Antibody Fv against ribosomal protein uL24, one variant at a time

The target is large ribosomal subunit protein uL24 from the Parcubacteria group, possibly a single domain of it.

Target sequence: MKIKKGDNVLVIAGKDRGRKGKVLQALPKEQRVVVEGMNMRKRHTKPRRQGQKGQIVEKPAAFAISNVKLICEKCGKAVRVGYRVEEENKYRICKKCGAQV

Starting antibody, heavy and light variable domains: VH: QVQLVQSGAEVKKPGASVKVSCKASGYSFTYYHIHWVRQAPGQGLEWMGTIDPDNGKTNYAQKFQGRVSMTRDTSTSTVYMELSSLRYEDTAVYYCARMGEEIEKDSSGYQLKEKDYWGQGTLVTVSS VL: QSVLTQPASVSGSPGQSITISCTGTSSNIGGGYDVSWYQQHPGKAPKLMIYEVSKRASGVSSRFSGSKSGNTASLTISGLQAEDEADYYCFSIGLNGNKVFGGGTKLTVL

Co-folded model of the target and the binder:
């Protein structure tokens, strides 16, 4: 998948459009990602003991990978990735500056 | 409004160093890399490198490796470019630029577009 | 000398179309990487005109267009006007995050 955990990405569609964040989880089979601070959903936490109320916390939910672009750490641009094959290894490359990402 | 304001002109002797500042305003300072580009009198544009203000990481053109240092101060939203061991051929106007993308709304919806913002330039003259 | 080769100068008459070339190699222009074009009037900072080969920057006239074929990118200015007289630079991305300007082309409007 073109996006990996730890990547910095720009959200280009939906309510979070224009915001940047780190990929917390990549879901290749679903073509979805979880990005820090994006697509926040409320969840009720389990009580720690009987008789206590749970809490409402916000956690990022997965959303379509098509809604993000990788931010290249070398040039700072929001990019599409390409691939370069060297000695049986496959590397992501930045289409704007040629750096390995 | 996005603005990059650079420090004033400098005159230096060969072998000295110069440090040019670039103060950013009007946007989230850590969201965009800052590029440095210079232009000697009557000559073309020359890319020097970039800095990521979020973490301070840099990427320098090979020609300047070992002589250039780019830093930032997030508390003042300012980046710095320092060039050492100055030579006569380092006489140039030095620019900082934010070369990044913004999302713009048009009649077709939201579009990702590149938008550049350039500082006014800083003349550095290397003279005996 | 830049690895991106531009003609030193081009000229045209008002109303004509002109094309400025930027020739690289299969490692840059021909490798599917983005190309930008900058306009610079004397004493001014450069202005971004074209990015991603053919996309116009905000506020740039539709008279400016960009294209690429093989190892050569091209900037075309149609309906040439006096204010188009300036220096023009291509800008492409090299490997490992390096970037490179072409040597520049002086456009004279006669």
């Amino acid at each position: 998948m073109k996006i990996k955990k730890g990547d910095n990405v720009l959200v280009i569609a939906g309510k979070d459009r224009g915001r940047k964040g780190k990929v917390l989880q990549a879901l290749p089979k679903e073509q979805r990602v979880v990005v820090e601070g994006m697509n926040m959903r409320k969840r009720h936490t389990k009580p720690r003991r009987q008789g206590q109320k749970g809490q409402i916390v916000e956690k990022p939910a997965a959303f379509a990978i098509s809604n993000v672009k990788l931010i290249c750490e070398k040039c700072g641009k929001a990019v599409r990735v390409g691939y370069r094959v060297e000695e049986e290894n496959k590397y992501r490359i930045c289409k704007k500056c040629g750096a390995q990402v | 409004q996005v603005q990059l304001v650079q420090s004033g002109a400098e005159v230096k002797k060969p072998g000295a160093s110069v440090k040019v500042s670039c103060k950013a305003s009007g946007y989230s300072f850590t969201y965009y890399h800052i590029h440095w580009v210079r232009q000697a009198p009557g000559q073309g544009l020359e890319w020097m490198g970039t800095i990521d203000p979020d973490n301070g990481k840099t990427n320098y053109a090979q020609k300047f490796q070992g002589r250039v240092s780019m830093t930032r101060d997030t508390s003042t939203s300012t980046v710095y470019m320092e060039l050492s061991s100055l030579r006569y051929e380092d006489t140039a106007v030095y620019y900082c630029a934010r070369m990044g993308e913004e999302i713009e709304k048009d009649s077709s919806g939201y579009q990702l577009k590149e938008k550049d913002y350039w500082g006014q330039g800083t003349l550095v003259t290397v003279s005996s | 000398q830049s690895v991106l080769t531009q003609p030193a100068s081009v000229s045209g008459s008002p109303g004509q179309s002109i094309t400025i070339s930027c020739t690289g190699t299969s490692s840059n222009i021909g490798g599917g990487y983005d190309v930008s074009w900058y306009q610079q009037h004397p004493g001014k900072a450069p202005k971004l005109m074209i990015y991603e080969v053919s996309k116009r920057a905000s506020g740039v006239s539709s008279r400016f267009s960009g294209s690429k074929s093989g190892n050569t990118a091209s900037l075309t200015i149609s309906g040439l006007q006096a204010e188009d007289e300036a220096d023009y630079y291509c800008f492409s991305i090299g490997l490992n995050g390096n970037k490179v300007f072409g040597g520049g082309t002086k456009l004279t409007v006669l």

Everything below, structures and outcomes alike, comes from a structural model; the effects are plausible, but nobody has verified them at the bench.

Under heavy-chain Y110W plus light-chain E52Q, the interface with the target was predicted to become much weaker than in the starting design, which stayed the current lead. (Residues are numbered straight along each chain, not by an antibody scheme.) Heavy-chain Y110, in CDR-H3, had hydrogen-bonded to target R17 and packed against it. Light-chain E52, in CDR-L2, had formed a salt bridge with target K96. The model gave no trustworthy placement for either replacement. Q52 is neutral, so losing that charge pairing may have hurt, but the two changes can't be separated.

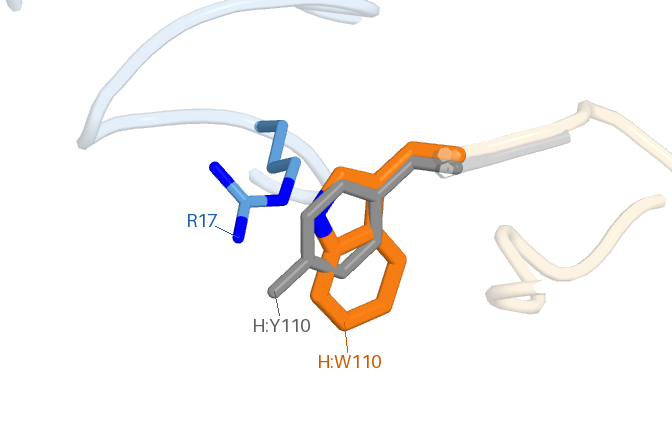
Close-up of heavy-chain Y110W beside target R17, with the old side chain in gray, the new one in orange and the target in blue. Only one of the repeated predictions is pictured each time, with dashes for its possible hydrogen bonds; the text counts only contacts that most of the models share.

The outcome of heavy-chain N59E with light-chain Y33H was a large predicted loss of binding to the target, and neither was kept. N59, in CDR-H2, had only grazed target K74. Light-chain Y33, in CDR-L1, had packed on target I93, K95 and G98. An acid near K74 looks reasonable on charge alone, while histidine is smaller than tyrosine and may have filled that patch less well. With no reliable pose for the pair, that is only a guess.

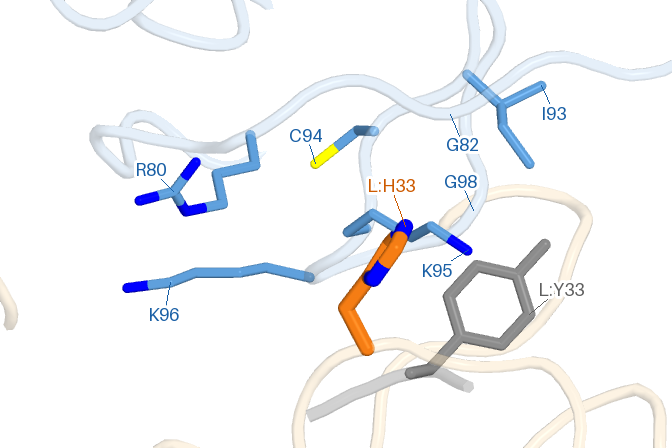
Close-up of light-chain Y33H, laid onto the earlier design's pose, with target residues including I93, K95, K96 and G98.

Here's my read on heavy-chain Y31V: probably a large loss in affinity, going by the prediction, so Y31 stayed in the current lead. This CDR-H1 tyrosine packed on target K20, and its backbone also hydrogen-bonded to K20. Valine keeps a backbone but offers a much smaller, non-aromatic side chain, which probably covered the lysine less well. The model couldn't settle on a pose showing what V31 did instead.

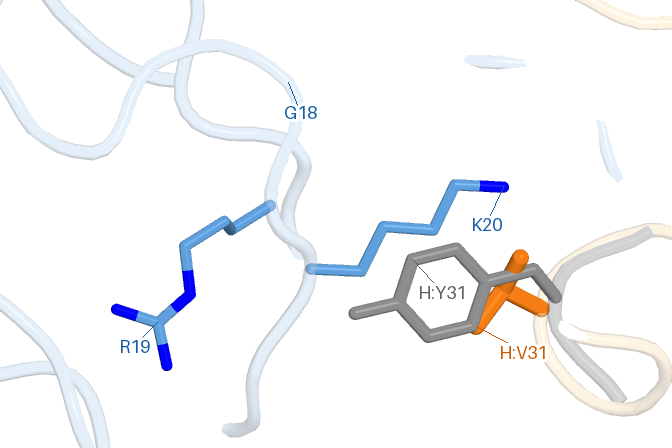
Close-up of heavy-chain Y31V near target G18, R19 and K20.

In simulations of the complex with the target, the variant carrying heavy-chain Y110G and light-chain L95R bound far less favorably than the current lead, which was left unchanged. Y110 had supplied the hydrogen bond and packing on target R17, and glycine has no side chain to do either. L95, in CDR-L3, had no steady target contact, so its share is unclear. The likeliest reason is the missing tyrosine, though the pairing leaves that unproven.

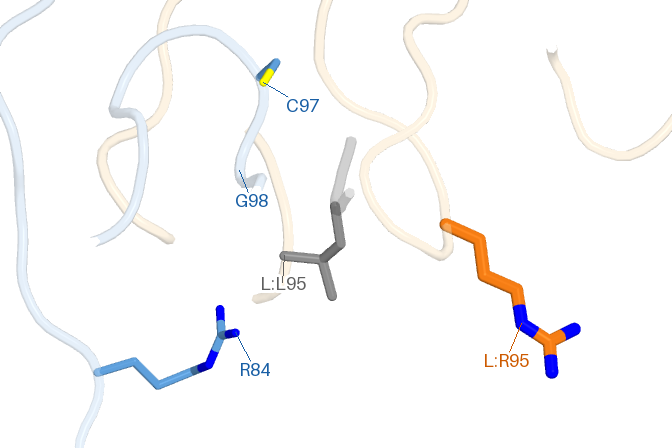
Close-up of light-chain L95R, laid onto the earlier design's pose, near target R84, C97 and G98.

What heavy-chain H33T and light-chain G94E produced together, where the target is concerned, was much weaker predicted binding, and both were dropped. The side chain of heavy-chain H33, in CDR-H1, had hydrogen-bonded to the backbone of target E73 and packed on C75 and G76. Threonine is polar too, but smaller, so it may not have covered the same ground. Light-chain G94, in CDR-L3, had just brushed target C97. Neither new residue was placed with confidence.

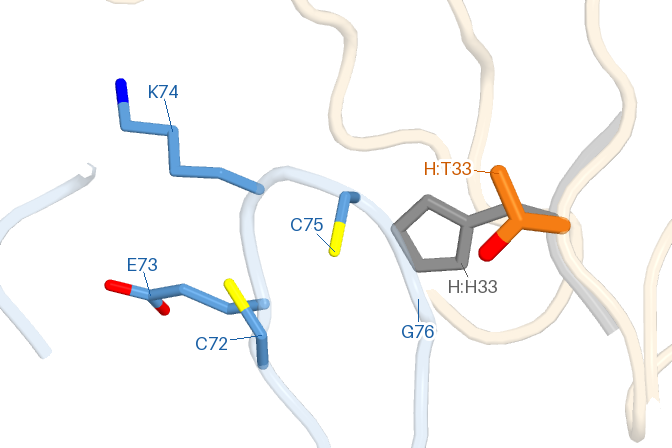
Close-up of heavy-chain H33T, laid onto the earlier design's pose, near target C72, E73, K74, C75 and G76.

Under heavy-chain Y31V combined with heavy-chain L112E, the interface with the target was predicted to become much weaker, and the current lead kept both original residues. L112, in CDR-H3, had packed on target L10 and K69. Glutamate swaps a greasy side chain for a charged one, probably a poor partner for L10. But Y31V had already been predicted to cost a lot by itself, so this variant can't tell us how much L112E added.

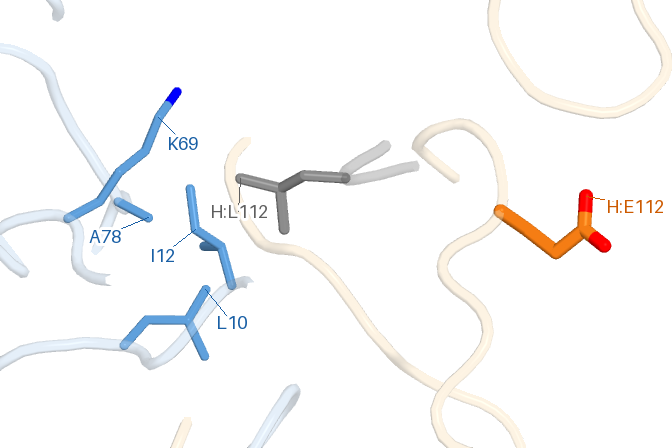
Close-up of heavy-chain L112E, laid onto the earlier design's pose, near target L10, I12, K69 and A78.

The outcome of heavy-chain Y31I with light-chain D34S was a large predicted loss of binding to the target; neither went forward. Isoleucine, like valine, lacks the aromatic ring that Y31 had laid against target K20. Light-chain D34, in CDR-L1, had packed on target K96 and shared a backbone-to-backbone hydrogen bond with K95. Serine removes a negative charge beside those lysines, which may also have mattered. The split between the two is unknown.

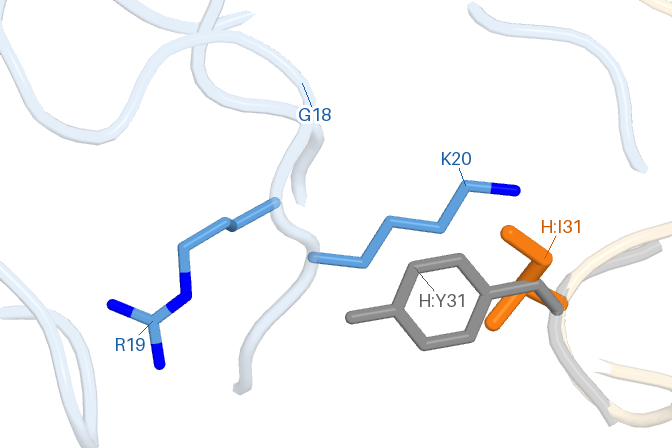
Close-up of heavy-chain Y31I, laid onto the earlier design's pose, near target G18, R19 and K20.

Here's my read on heavy-chain I103T with light-chain K99R: probably a large loss in affinity by the model's reckoning, and the current lead was untouched. I103, in CDR-H3, had packed on target I12, R17 and G18; threonine is smaller and more polar, so it likely suited I12 less. Light-chain K99, in CDR-L3, sat close to target K77, positive against positive, and arginine keeps that mismatch. Which change weighed more can't be said.

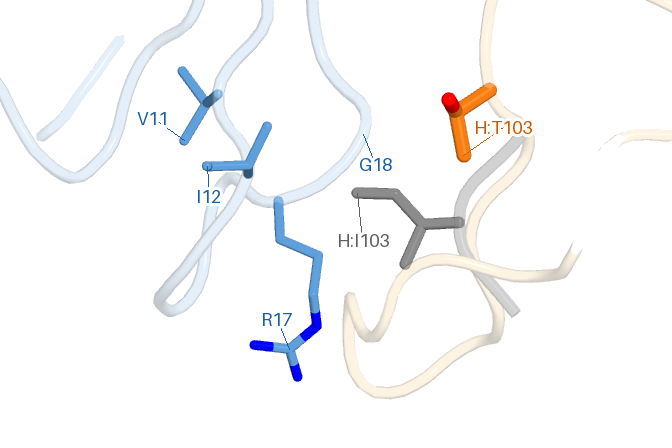
Close-up of heavy-chain I103T, laid onto the earlier design's pose, near target V11, I12, R17 and G18.

In simulations of the complex with the target, the heavy-chain E114D variant bound far less favorably than the current lead, so E114 stayed. This CDR-H3 glutamate had formed salt bridges with target K77 and K96. Aspartate has the same charge on a shorter side chain, so reach is the probable issue. The model offered no dependable pose to confirm it.

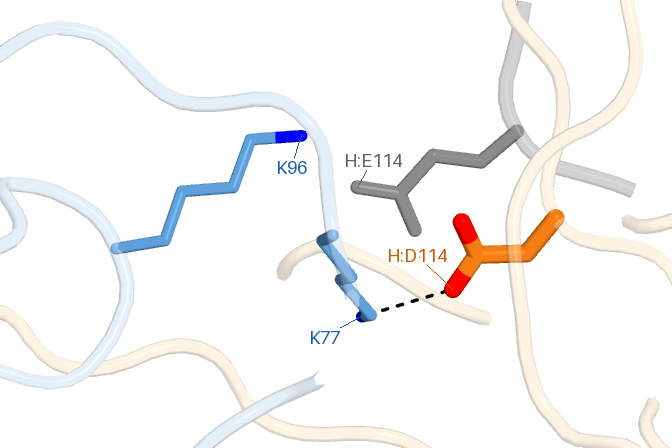
Close-up of heavy-chain E114D near target K77 and K96.

What light-chain I93Y and light-chain G94A produced, where the target is concerned, was much weaker predicted binding, and both were set aside. I93, in CDR-L3, had packed on target C97, with G94 next door making only marginal contact with it. Tyrosine is considerably bulkier than isoleucine, and alanine adds a little bulk of its own, so crowding is possible. The variant doesn't show which one was responsible.

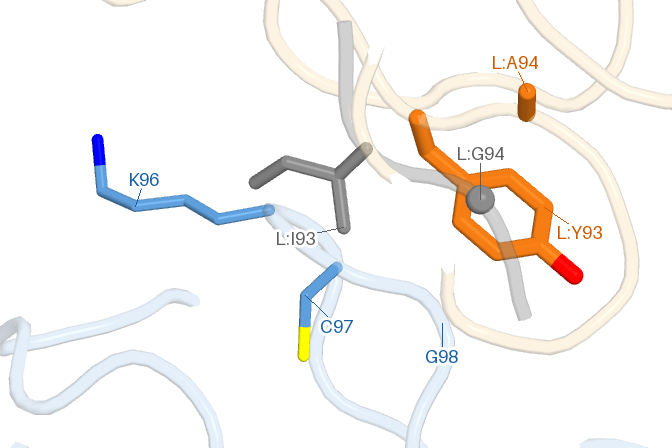
Close-up of light-chain I93Y and G94A near target K96, C97 and G98.

Under light-chain G97D, the interface with the target was predicted to become much weaker, and the glycine was retained. G97, in CDR-L3, had lain at the edge of target K74, C97 and A99, with slight contact to each. An acid near K74 might have looked attractive on charge, yet it didn't help here. Perhaps there was no room for a side chain, although the contacts alone don't establish that.

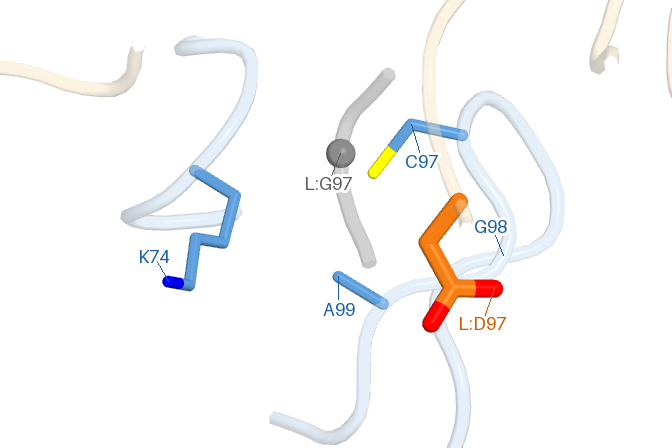
Close-up of light-chain G97D, laid onto the earlier design's pose, near target K74, C97, G98 and A99.

The outcome of light-chain G31V was a large predicted loss of binding to the target, and the current lead kept G31. This CDR-L1 glycine had made only faint contact with target K95, so the size of the drop isn't explained by what it touched. Valine is bulkier and stiffens the backbone, which may have disturbed the loop.

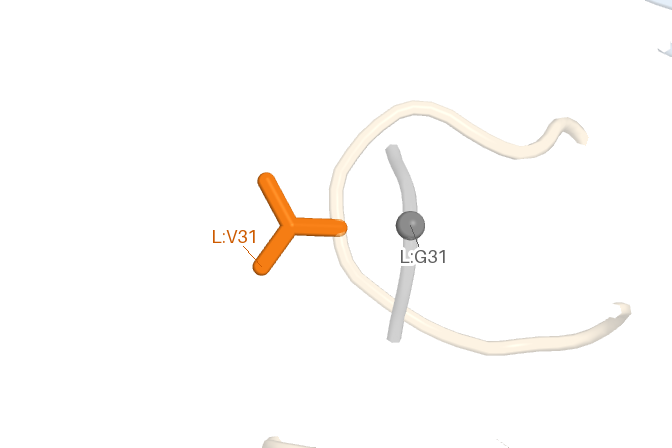
Close-up of light-chain G31V, laid onto the earlier design's pose, with no target residue close enough to be drawn.

Here's my read on heavy-chain H35V: probably a large loss in affinity, as computed, so H35 was kept. This CDR-H1 histidine had only skimmed target C75. Valine is smaller and can't hydrogen-bond through its side chain, but such a slight contact doesn't account for so large an effect.

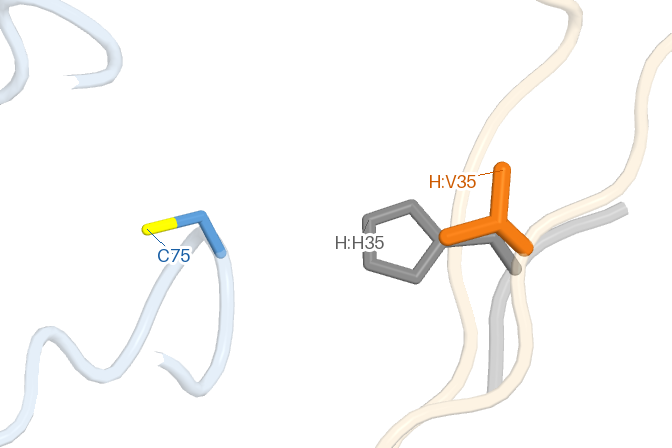
Close-up of heavy-chain H35V near target C75.

In simulations of the complex with the target, the variant with light-chain G94R and light-chain G97T bound far less favorably than the current lead, and neither was adopted. Both glycines had sat lightly against target C97, with G97 also near K74 and A99. Each substitution puts a side chain where there was none, so lack of space is again a fair suspicion. The pair can't be untangled.

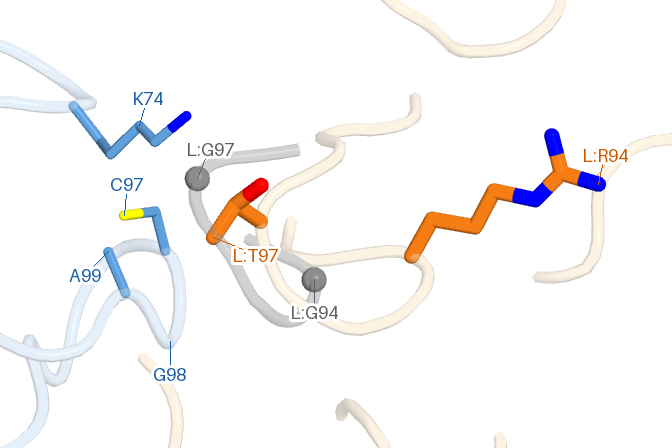
Close-up of light-chain G94R and G97T near target K74, C97, G98 and A99.

What light-chain K99Y produced, where the target is concerned, was tighter predicted binding, and it became part of the current lead. K99 had faced target K77 with like charge. Y99 instead packed on C75, K77, K96 and C97. Elsewhere, the heavy-chain H35 side chain gained a hydrogen bond to the backbone of C75, and heavy-chain N59 now packed on K74. Replacing a repelling charge with a neutral aromatic ring is the likely reason.

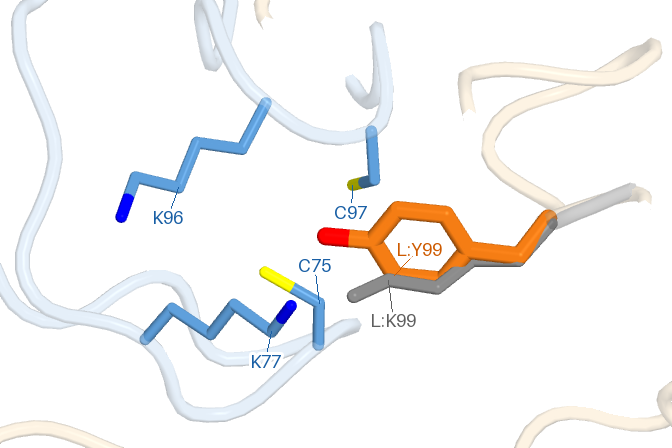
Close-up of light-chain K99Y near target C75, K77, K96 and C97.

Under heavy-chain E114D, now tried with light-chain Y99 in place, the interface with the target was predicted to become much weaker, and E114 stayed. In this lead the glutamate packed on target K77 as well as bridging to K77 and K96. The shorter acid again found no credible pose, consistent with length mattering as much as charge.

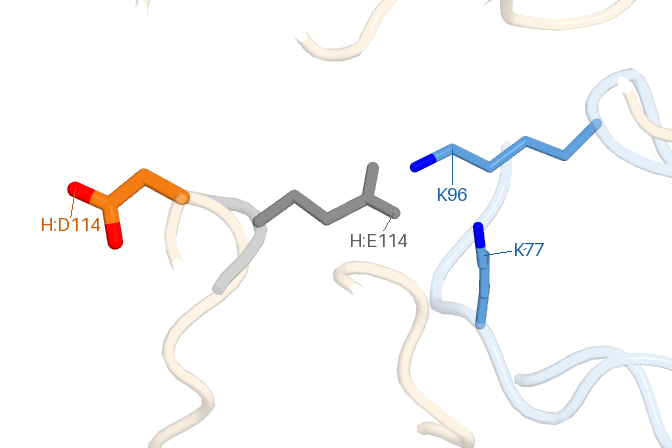
Close-up of heavy-chain E114D, laid onto the earlier design's pose, near target K77 and K96.

The outcome of heavy-chain Y31V with heavy-chain D54Y was a predicted gain in binding to the target, and both joined light-chain K99Y in the lead. V31 still packed on target K20, and the backbone hydrogen bond to K20 now came from heavy-chain T30. D54, in CDR-H2, had no steady contact, whereas Y54 packed on N8 and K20. The pose shifted: heavy-chain D52 formed a salt bridge with K20 and K57 packed on E73, while H33 lost its packing on C75, H35 its hydrogen bond there, and E101 its packing on K77. The new aromatic contact at 54 may have made up for the lost tyrosine at 31, but D54Y was never tried alone.

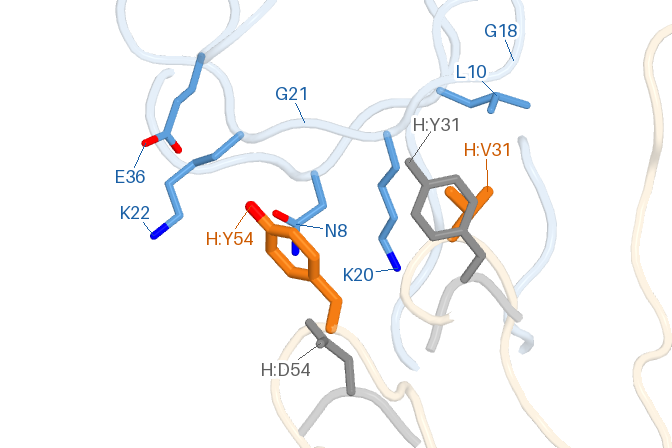
Close-up of heavy-chain Y31V and D54Y near target N8, G18, K20, K22 and E36.

That last variant is the overall best, carrying heavy-chain Y31V and D54Y and light-chain K99Y. It was predicted to bind far better than the start, with moderate confidence in its interface.

Final antibody, heavy and light variable domains: VH: QVQLVQSGAEVKKPGASVKVSCKASGYSFTVYHIHWVRQAPGQGLEWMGTIDPYNGKTNYAQKFQGRVSMTRDTSTSTVYMELSSLRYEDTAVYYCARMGEEIEKDSSGYQLKEKDYWGQGTLVTVSS VL: QSVLTQPASVSGSPGQSITISCTGTSSNIGGGYDVSWYQQHPGKAPKLMIYEVSKRASGVSSRFSGSKSGNTASLTISGLQAEDEADYYCFSIGLNGNYVFGGGTKLTVL

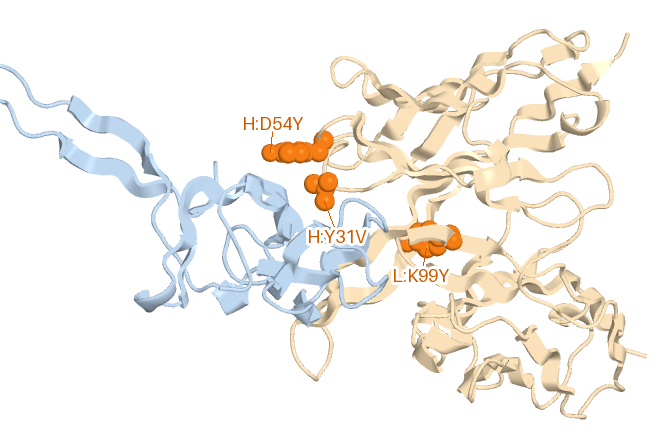
The whole final complex, target in pale blue and binder in pale orange, with the side chains that differ from the start as orange spheres.

As for what this target wants, the predictions favor acids placed to meet its lysines: heavy-chain E114 for K77, heavy-chain D52 for K20, and light-chain D34 and E52 for K96. Length matters at 114, where aspartate failed in both backgrounds. They also favor an aromatic at light-chain 99 rather than a positive charge, and tyrosine at heavy-chain 110 for R17. Greasy side chains suit heavy-chain 103 and 112 and light-chain 93, though every change there was tested in company. Heavy-chain H33 reaches the backbone of E73, and K57 pairs with E73 itself, a rare acid in this basic site. Position 31 depends on context: valine was predicted to fail alone but was accepted alongside Y54 and Y99. I'd avoid adding side chains at light-chain G31 and G97, and be wary at G94, where every attempt came with a second change. Finally, an acid near a lysine is no guarantee, as G97D showed.